Researcher: This site on a Neptunomonas dehydrogenase poses a chemical problem: a binder has to cover a tryptophan and several aliphatic side chains while accommodating the charged and polar groups around them.

The target sequence is: MGNSYLQFHIELLKQTHNQLLTYPPFKDAENPDDEAFLDALVAVITLTENQEADYLSHGQDLLTQWIRRYPDTAPLIPRDLFWFYGGDCLHFMPDEEINLFQQLDEARWEAEQTNEPYDYAPMRARILGLTALH

The starting minibinder is: MSEEILKEFVRVLFRGFRDYQIELYLMRRDLGLDVSIDREGLKEFLEKKADRFIERNIPEEEREEARKILMEILDKFVKFPLQ

Backbone model:
Amino acid sequence: MGNSYLQFHIELLKQTHNQLLTYPPFKDAENPDDEAFLDALVAVITLTENQEADYLSHGQDLLTQWIRRYPDTAPLIPRDLFWFYGGDCLHFMPDEEINLFQQLDEARWEAEQTNEPYDYAPMRARILGLTALH
Amino acid sequence: MSEEILKEFVRVLFRGFRDYQIELYLMRRDLGLDVSIDREGLKEFLEKKADRFIERNIPEEEREEARKILMEILDKFVKFPLQ
């Protein structure tokens, strides 16, 4: 598995964190519980960067709590992150979406078998763009 | 063994991995079990999928050799989605 796949998702989570800060209740956050959630999000970024044991489980817990506690901001979460962290998060994904990301993972698998260098972002754009036309 | 059968097998493995994750989620949600993905559990789950694939797609006289090839792919696959 190449670093471009990991880095793609780290950047997505960081960008989503920055977006989240501009929306209620996090814009001008005063509630300690909301501040603790933001700290947990940052912690998941760090755990993912370091590939700490259980980083996938922590990401799964974060995304599940996000949807439960902050449903108005849940649409900000890129679907890629539900697939990336997996596990419990898969029940938030309709079958059509799961099939799209499975095709993308199959392409990653094929690329790694040939030892040809690849960049994940262009691969994703091509595969998801083709499937979206259907 | 044809390239198309190998590609189809890999698709079965990816679907099996998805099914395994959902099964573990349901165990945690419905039964309160503290279970998580591990490579041996995933491998065991996928081996059952592989046996059915072989029965459906591989002539009986070719199954022993096909199983050797497909199990090598399965062993590589188990490392892929967990990295």

Modeller: Initially, the binder's Val10 and Phe14 on helix 1, with Ile73, Lys76, Phe77 and Phe80 on helix 3, surround target Trp109. Helix 1 continues toward target Asp88 and His91. All structures and binding effects here are computed, not measured.

Researcher: In the first round, does the binder tolerate Leu6 to Lys and Met27 to Lys without losing affinity?

Modeller: Yes, predicted affinity even improves, so this becomes the parent, the design that further changes build on. Neither helix 1 position holds a target contact before or after. Binder Pro81 gains a backbone hydrogen bond to target Arg108, while binder Gln21 loses its bond to the target's Gly87 backbone. That exchange doesn't clearly explain the gain.

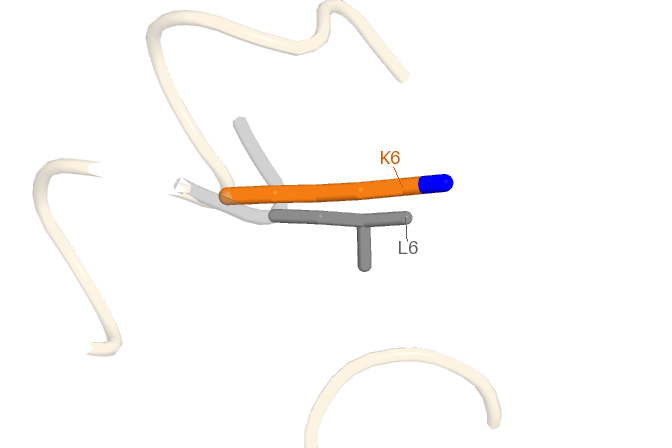
Leu6 to Lys, with the old side chain gray and the new one orange; target residues, blue in close-ups, are too distant to appear. In every panel, a dashed line is a polar contact in that particular model; the text counts only contacts that most of the models share.

Researcher: Does Arg11 to Met raise, lower or preserve binding?

Modeller: It lowers predicted binding, and the parent stays. On helix 1, Arg11 forms a salt bridge with target Glu106. The variant can't be placed reliably, but neutral methionine cannot supply that charge pairing, which may explain the loss.

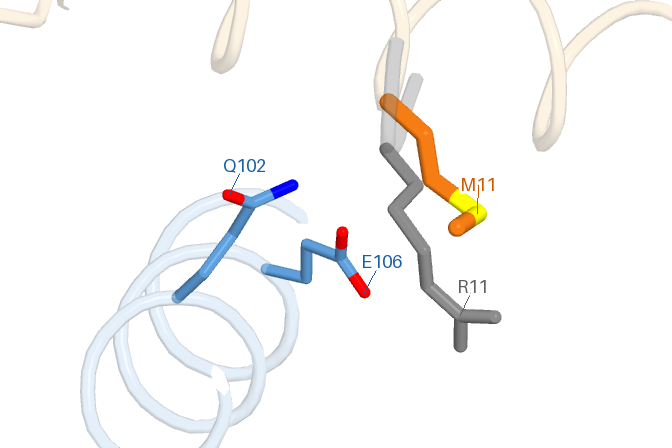
Arg11 to Met, beside target Gln102 and Glu106.

Researcher: True or false: combining Arg11 to Gln, Gln21 to Met, Tyr25 to Glu and Phe77 to Gln boosts affinity.

Modeller: False; predicted affinity falls sharply. In the parent, these residues meet the target at Glu106, Gly87, the Asp88 and His91 pair, and Trp109, respectively. The variant's pose is uncertain. Glutamate near target Asp88 could be repelled, but no single change can be blamed.

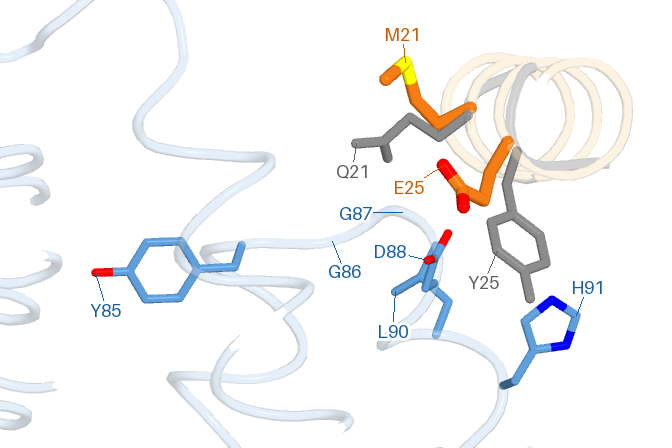
Gln21 to Met and Tyr25 to Glu, overlaid on the parent's pose near target Gly87, Asp88, Leu90 and His91.

Researcher: Would Pro81 to Val bind any differently from the parent?

Modeller: Yes, more strongly in the prediction, and it is kept. This helix 3 position gives up its backbone bond to target Arg108, and valine finds no lasting partner. However, binder Gln21 regains its bond to target Gly87, and binder Ile73 and Lys76 settle against target Trp109. Removing proline may let the helix sit better.

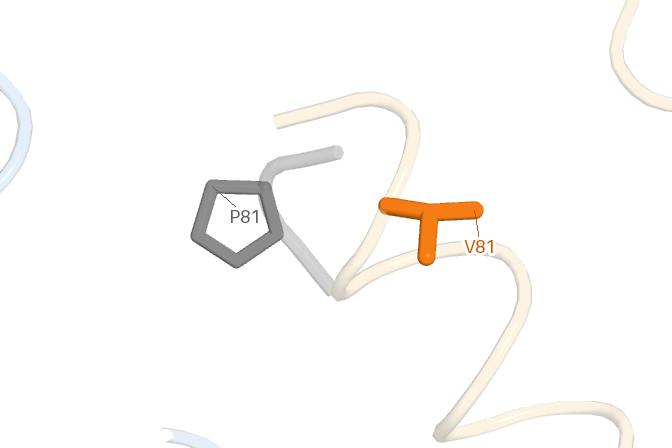
Pro81 to Val, with the old binder overlaid on the new pose and no target residue nearby.

Researcher: Summarise what Ile73 to Arg does to binding.

Modeller: Predicted binding is about unaltered, so isoleucine stays. It rests against target Trp109, whereas arginine only grazes target Trp109 and Gln113. This part of the helix 3 packing seems to have some latitude.

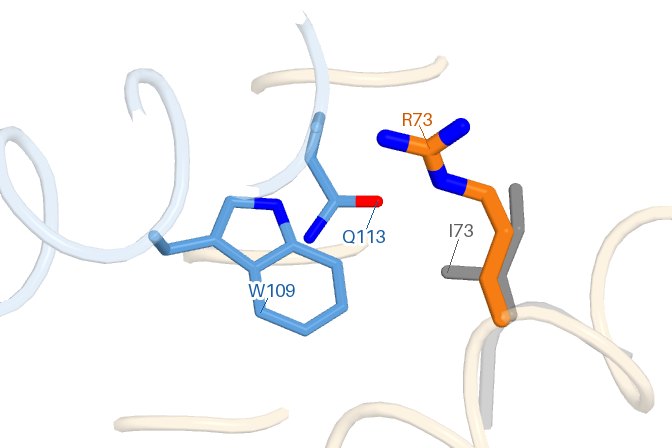
Ile73 to Arg, beside target Trp109 and Gln113.

Researcher: What is the impact of Phe80 to Asn on binding strength?

Modeller: Computed strength decreases greatly. From helix 3, the phenyl ring lies against target Arg108, Trp109 and Glu112. No dependable pose emerges with asparagine, which is probably too small and polar to cover that surface.

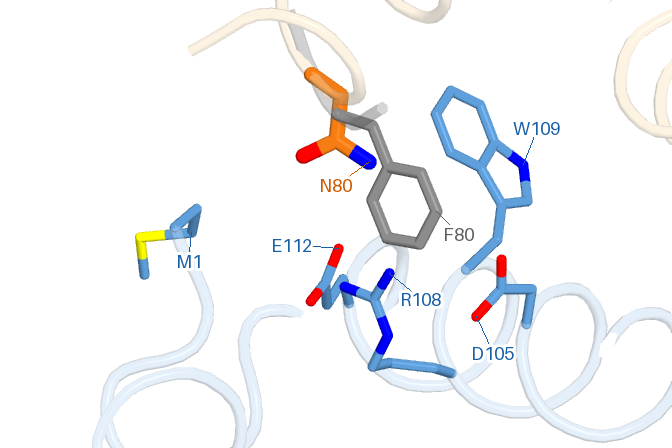
Phe80 to Asn, among target Asp105, Arg108, Trp109 and Glu112.

Researcher: Are Arg15 to Phe, Gln21 to Leu, Phe77 to Glu and Phe80 to Leu tolerated together?

Modeller: No, much of the predicted affinity is lost, and the placement is unreliable. Arg15 only skims target Gln102, but Gln21 bonds to the target's Gly87 backbone, and both phenylalanines touch target Trp109. Losing an amide and two rings plausibly hurts, though their effects can't be separated.

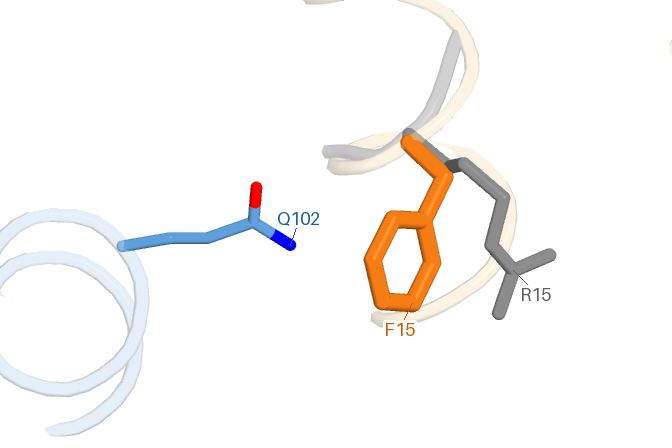
Arg15 to Phe, overlaid on the parent's pose beside target Gln102.

Researcher: Is binding raised, lowered or preserved by Arg28 to Val?

Modeller: Roughly preserved, by prediction, and the parent stands. Helix 1 loses its salt bridge to target Asp88, with no replacement contact from valine, while binder Lys76 gains a hydrogen bond to target Gln113. Either the bridge adds little or the new bond compensates.

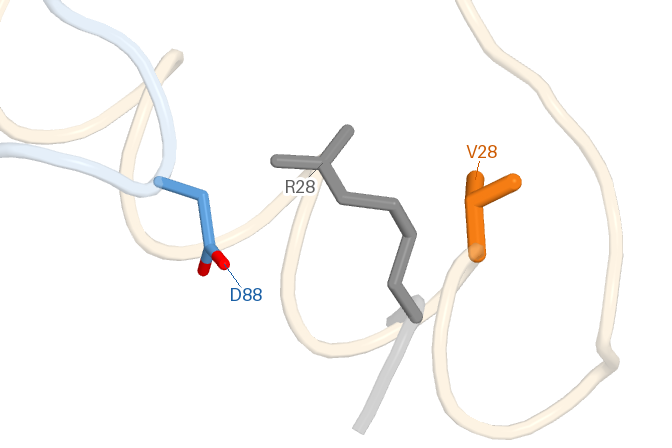
Arg28 to Val, beside target Asp88.

Researcher: True or false: Ser36 to Glu, Ile37 to Leu, Lys48 to Glu and Gln83 to Lys together increase affinity.

Modeller: True, modelled affinity goes up, and all four enter the parent. Loop position 36 brushes target Ser57 either way, while loop position 37 and helix 2 position 48 have no stable target partner. At the binder's tail, Gln83's hydrogen bonds to target Asn3 and Tyr55 give way to lysine's light contacts with target Gln51, Tyr55 and Leu56. Binder Lys76 gains a bond to target Gln113. These contacts don't single out a cause.

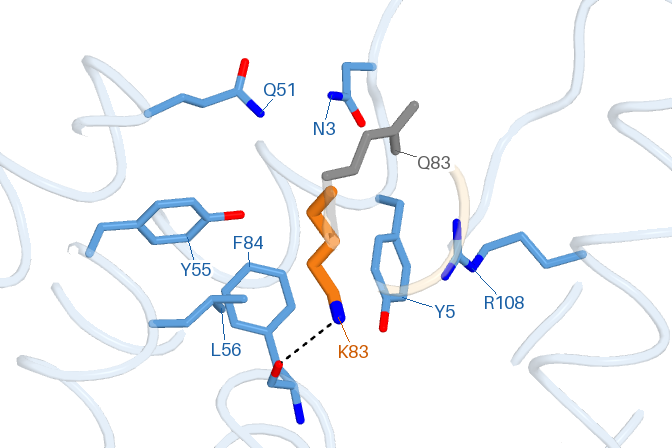
Gln83 to Lys, with target Asn3, Gln51, Tyr55 and Leu56 among its neighbours.

Researcher: Would Phe80 to Ile make any difference to binding?

Modeller: Yes, it is expected to bind far more weakly, and its pose is unresolved. Isoleucine is still hydrophobic, so the target's Arg108, Trp109 and Glu112 surface appears to need the reach or flat face of a ring.

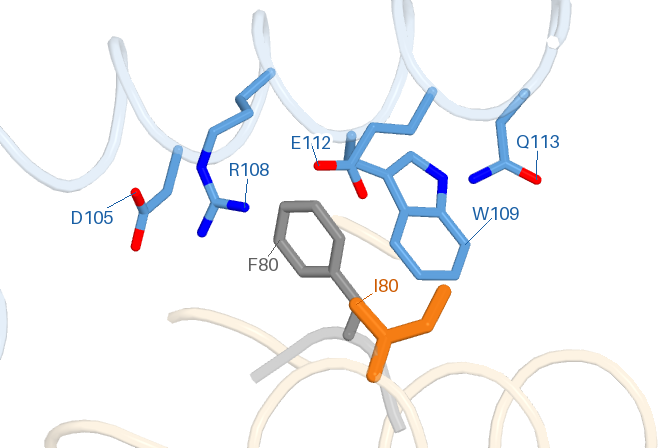
Phe80 to Ile, facing target Arg108, Trp109 and Glu112.

Researcher: Sum up the consequence of Phe77 to Glu with Phe80 to Val.

Modeller: Greatly reduced binding is predicted, without a trustworthy pose. Two rings that lie against target Trp109 become a carboxylate and a short branched group, probably leaving the indole poorly covered.

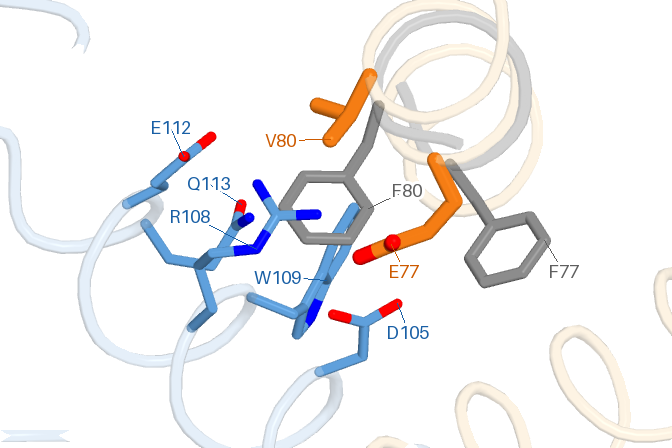
Phe77 to Glu and Phe80 to Val, overlaid on the parent's pose near target Arg108, Trp109 and Glu112.

Researcher: How does Arg18 to Lys affect binding strength?

Modeller: Predicted strength decreases. On helix 1, Arg18 lies against target Ile98 and hydrogen-bonds to target Asn99. Lysine instead contacts target Trp83 and Leu90, bonding to that tryptophan's backbone. The pose shifts: binder Ile22 meets target Gly87, but binder Phe14, Gln21 and Tyr25 lose their packing with target Gln102, Leu90 and His91, respectively. Positive charge alone seems insufficient.

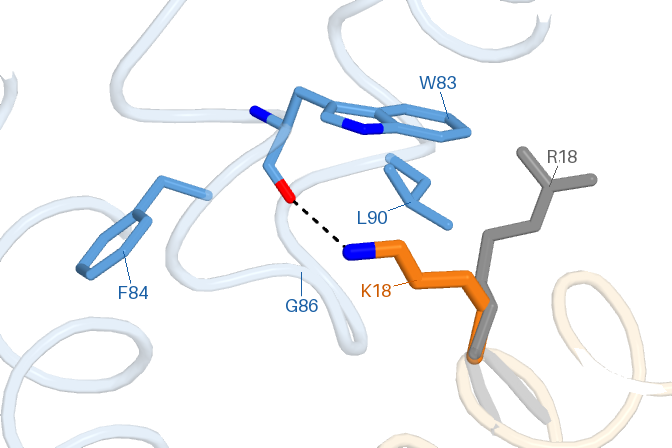
Arg18 to Lys, with the old binder overlaid on the new pose near target Trp83 and Leu90.

Researcher: Is Arg18 to Asn tolerated without loss of affinity?

Modeller: No, the predicted loss is large. Asparagine also trades target Ile98 and Asn99 for Trp83 and Leu90, and it hydrogen-bonds to target Gln102. Both substitutions suggest that arginine's length and broad guanidinium group suit the original contacts.

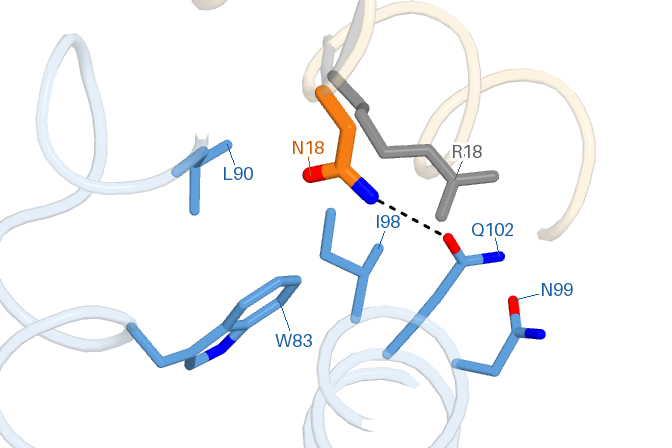
Arg18 to Asn, among target Trp83, Leu90, Ile98, Asn99 and Gln102.

Researcher: Does Phe77 to Tyr raise, lower or preserve binding?

Modeller: It lowers computed binding severely. Either ring reaches target Trp109 from helix 3, so the contacts don't explain it. The added hydroxyl may be costly to bury or accommodate.

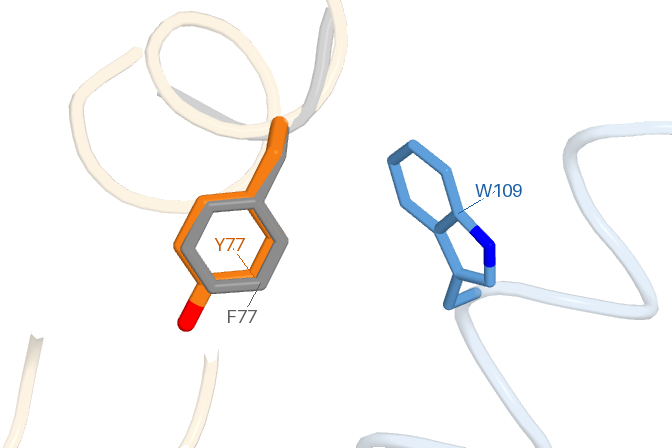
Phe77 to Tyr, beside target Trp109.

Researcher: True or false: Leu82 to Glu boosts affinity.

Modeller: True, predicted affinity rises, making this the parent. At the end of helix 3, leucine grazes target Leu56, and glutamate grazes target Tyr55 and Leu56. Binder Lys76 loses its bond to target Gln113. Nothing there accounts for the gain, though a charged group may suit such a lightly engaged position.

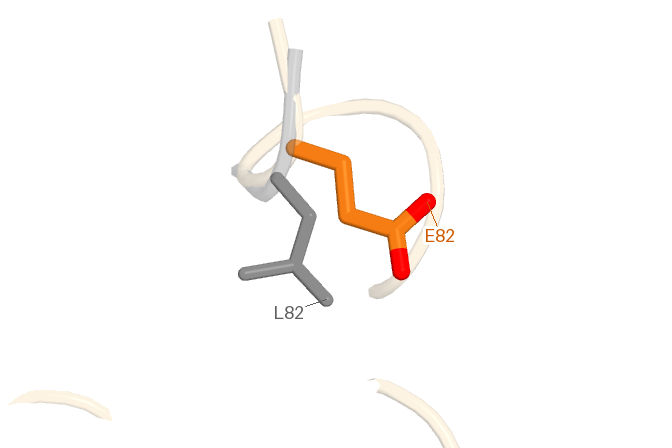
Leu82 to Glu, with no target residue close enough to draw.

Researcher: Would Asp19 to Glu bind differently from that parent?

Modeller: Yes, more weakly, as modelled. Neither acid maintains a target contact from helix 1, but neighbouring binder Arg18 loses its bond to target Asn99. The longer side chain may disturb the arginine's positioning.

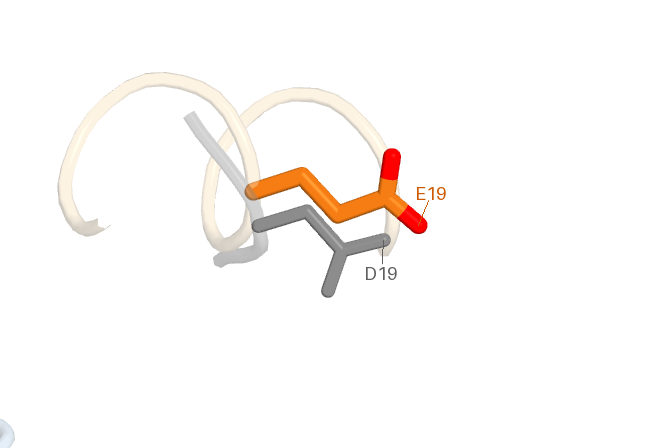
Asp19 to Glu, with no target residue in range.

Researcher: Summarise the effect of combining Arg11 to Lys, Arg18 to Ile, Lys76 to Pro and Phe80 to Val.

Modeller: Predicted binding is much reduced, and the new contacts are uncertain. In this parent, Arg11 only brushes target Gln102 and Glu106, but Arg18 engages target Ile98 and Asn99, while Lys76 and Phe80 flank target Trp109. Proline could also distort helix 3, so several causes are plausible.

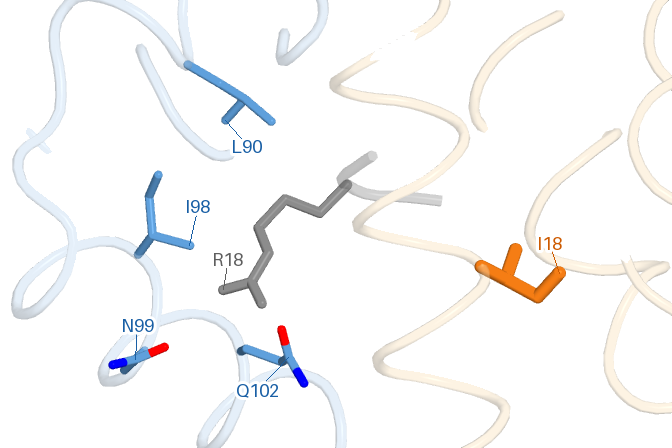
Arg18 to Ile, overlaid on the parent's pose near target Ile98 and Asn99.

Researcher: Identify the impact of Val35 to Ala with Lys83 to Gln.

Modeller: Expected binding strength drops steeply, so the parent stays. Loop position 35 has no persistent target contact either way. In this parent, Lys83 lies against target Tyr5 and Phe84, bonds to the latter's backbone, and uses its own backbone to bond to target Gln51. Glutamine bonds to target Glu112 instead, and binder Arg18 loses its bond to target Asn99. The tail is the likelier cause, though this round doesn't isolate it.

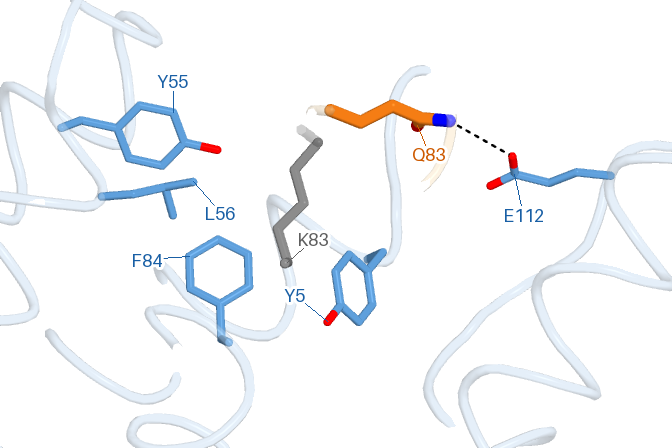
Lys83 to Gln, with target Tyr5, Phe84 and Glu112 among its neighbours.

Researcher: Which design is best overall?

Modeller: The one carrying Lys6, Lys27, Glu36, Leu37, Glu48, Val81, Glu82 and Lys83. It is predicted to bind far better than the start, with a confidently modelled interface.

Its sequence is: MSEEIKKEFVRVLFRGFRDYQIELYLKRRDLGLDVELDREGLKEFLEEKADRFIERNIPEEEREEARKILMEILDKFVKFVEK

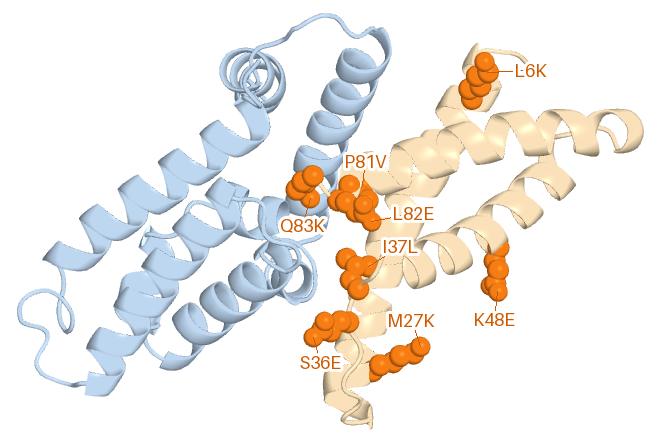
The final complex, with the target pale blue, the binder pale orange and side chains that differ from the start as orange spheres.

Researcher: What does this target want from a binder?

Modeller: The predictions favor a hydrophobic cluster around target Trp109, with phenylalanine at binder positions 77 and 80. Binder Val10, Phe14, Ile73 and Lys76 complete it, although the first two are never varied and position 73 accepts arginine.

Along helix 1, they favor Arg18 reaching target Ile98 and Asn99, Asp19 beside it, and arginine over methionine at 11. Binder Gln21 and Tyr25 offer hydrogen bonds to target Gly87 and His91, but neither is changed alone. Binder Arg28's salt bridge looks dispensable. At the tail they favor Val81, Glu82 and probably Lys83.

The predicted gains come from changes around the edges of the interface or away from it. The changes to avoid are removing the ring at binder position 80, adding polarity at 77, and shortening Arg18, even when its charge is kept.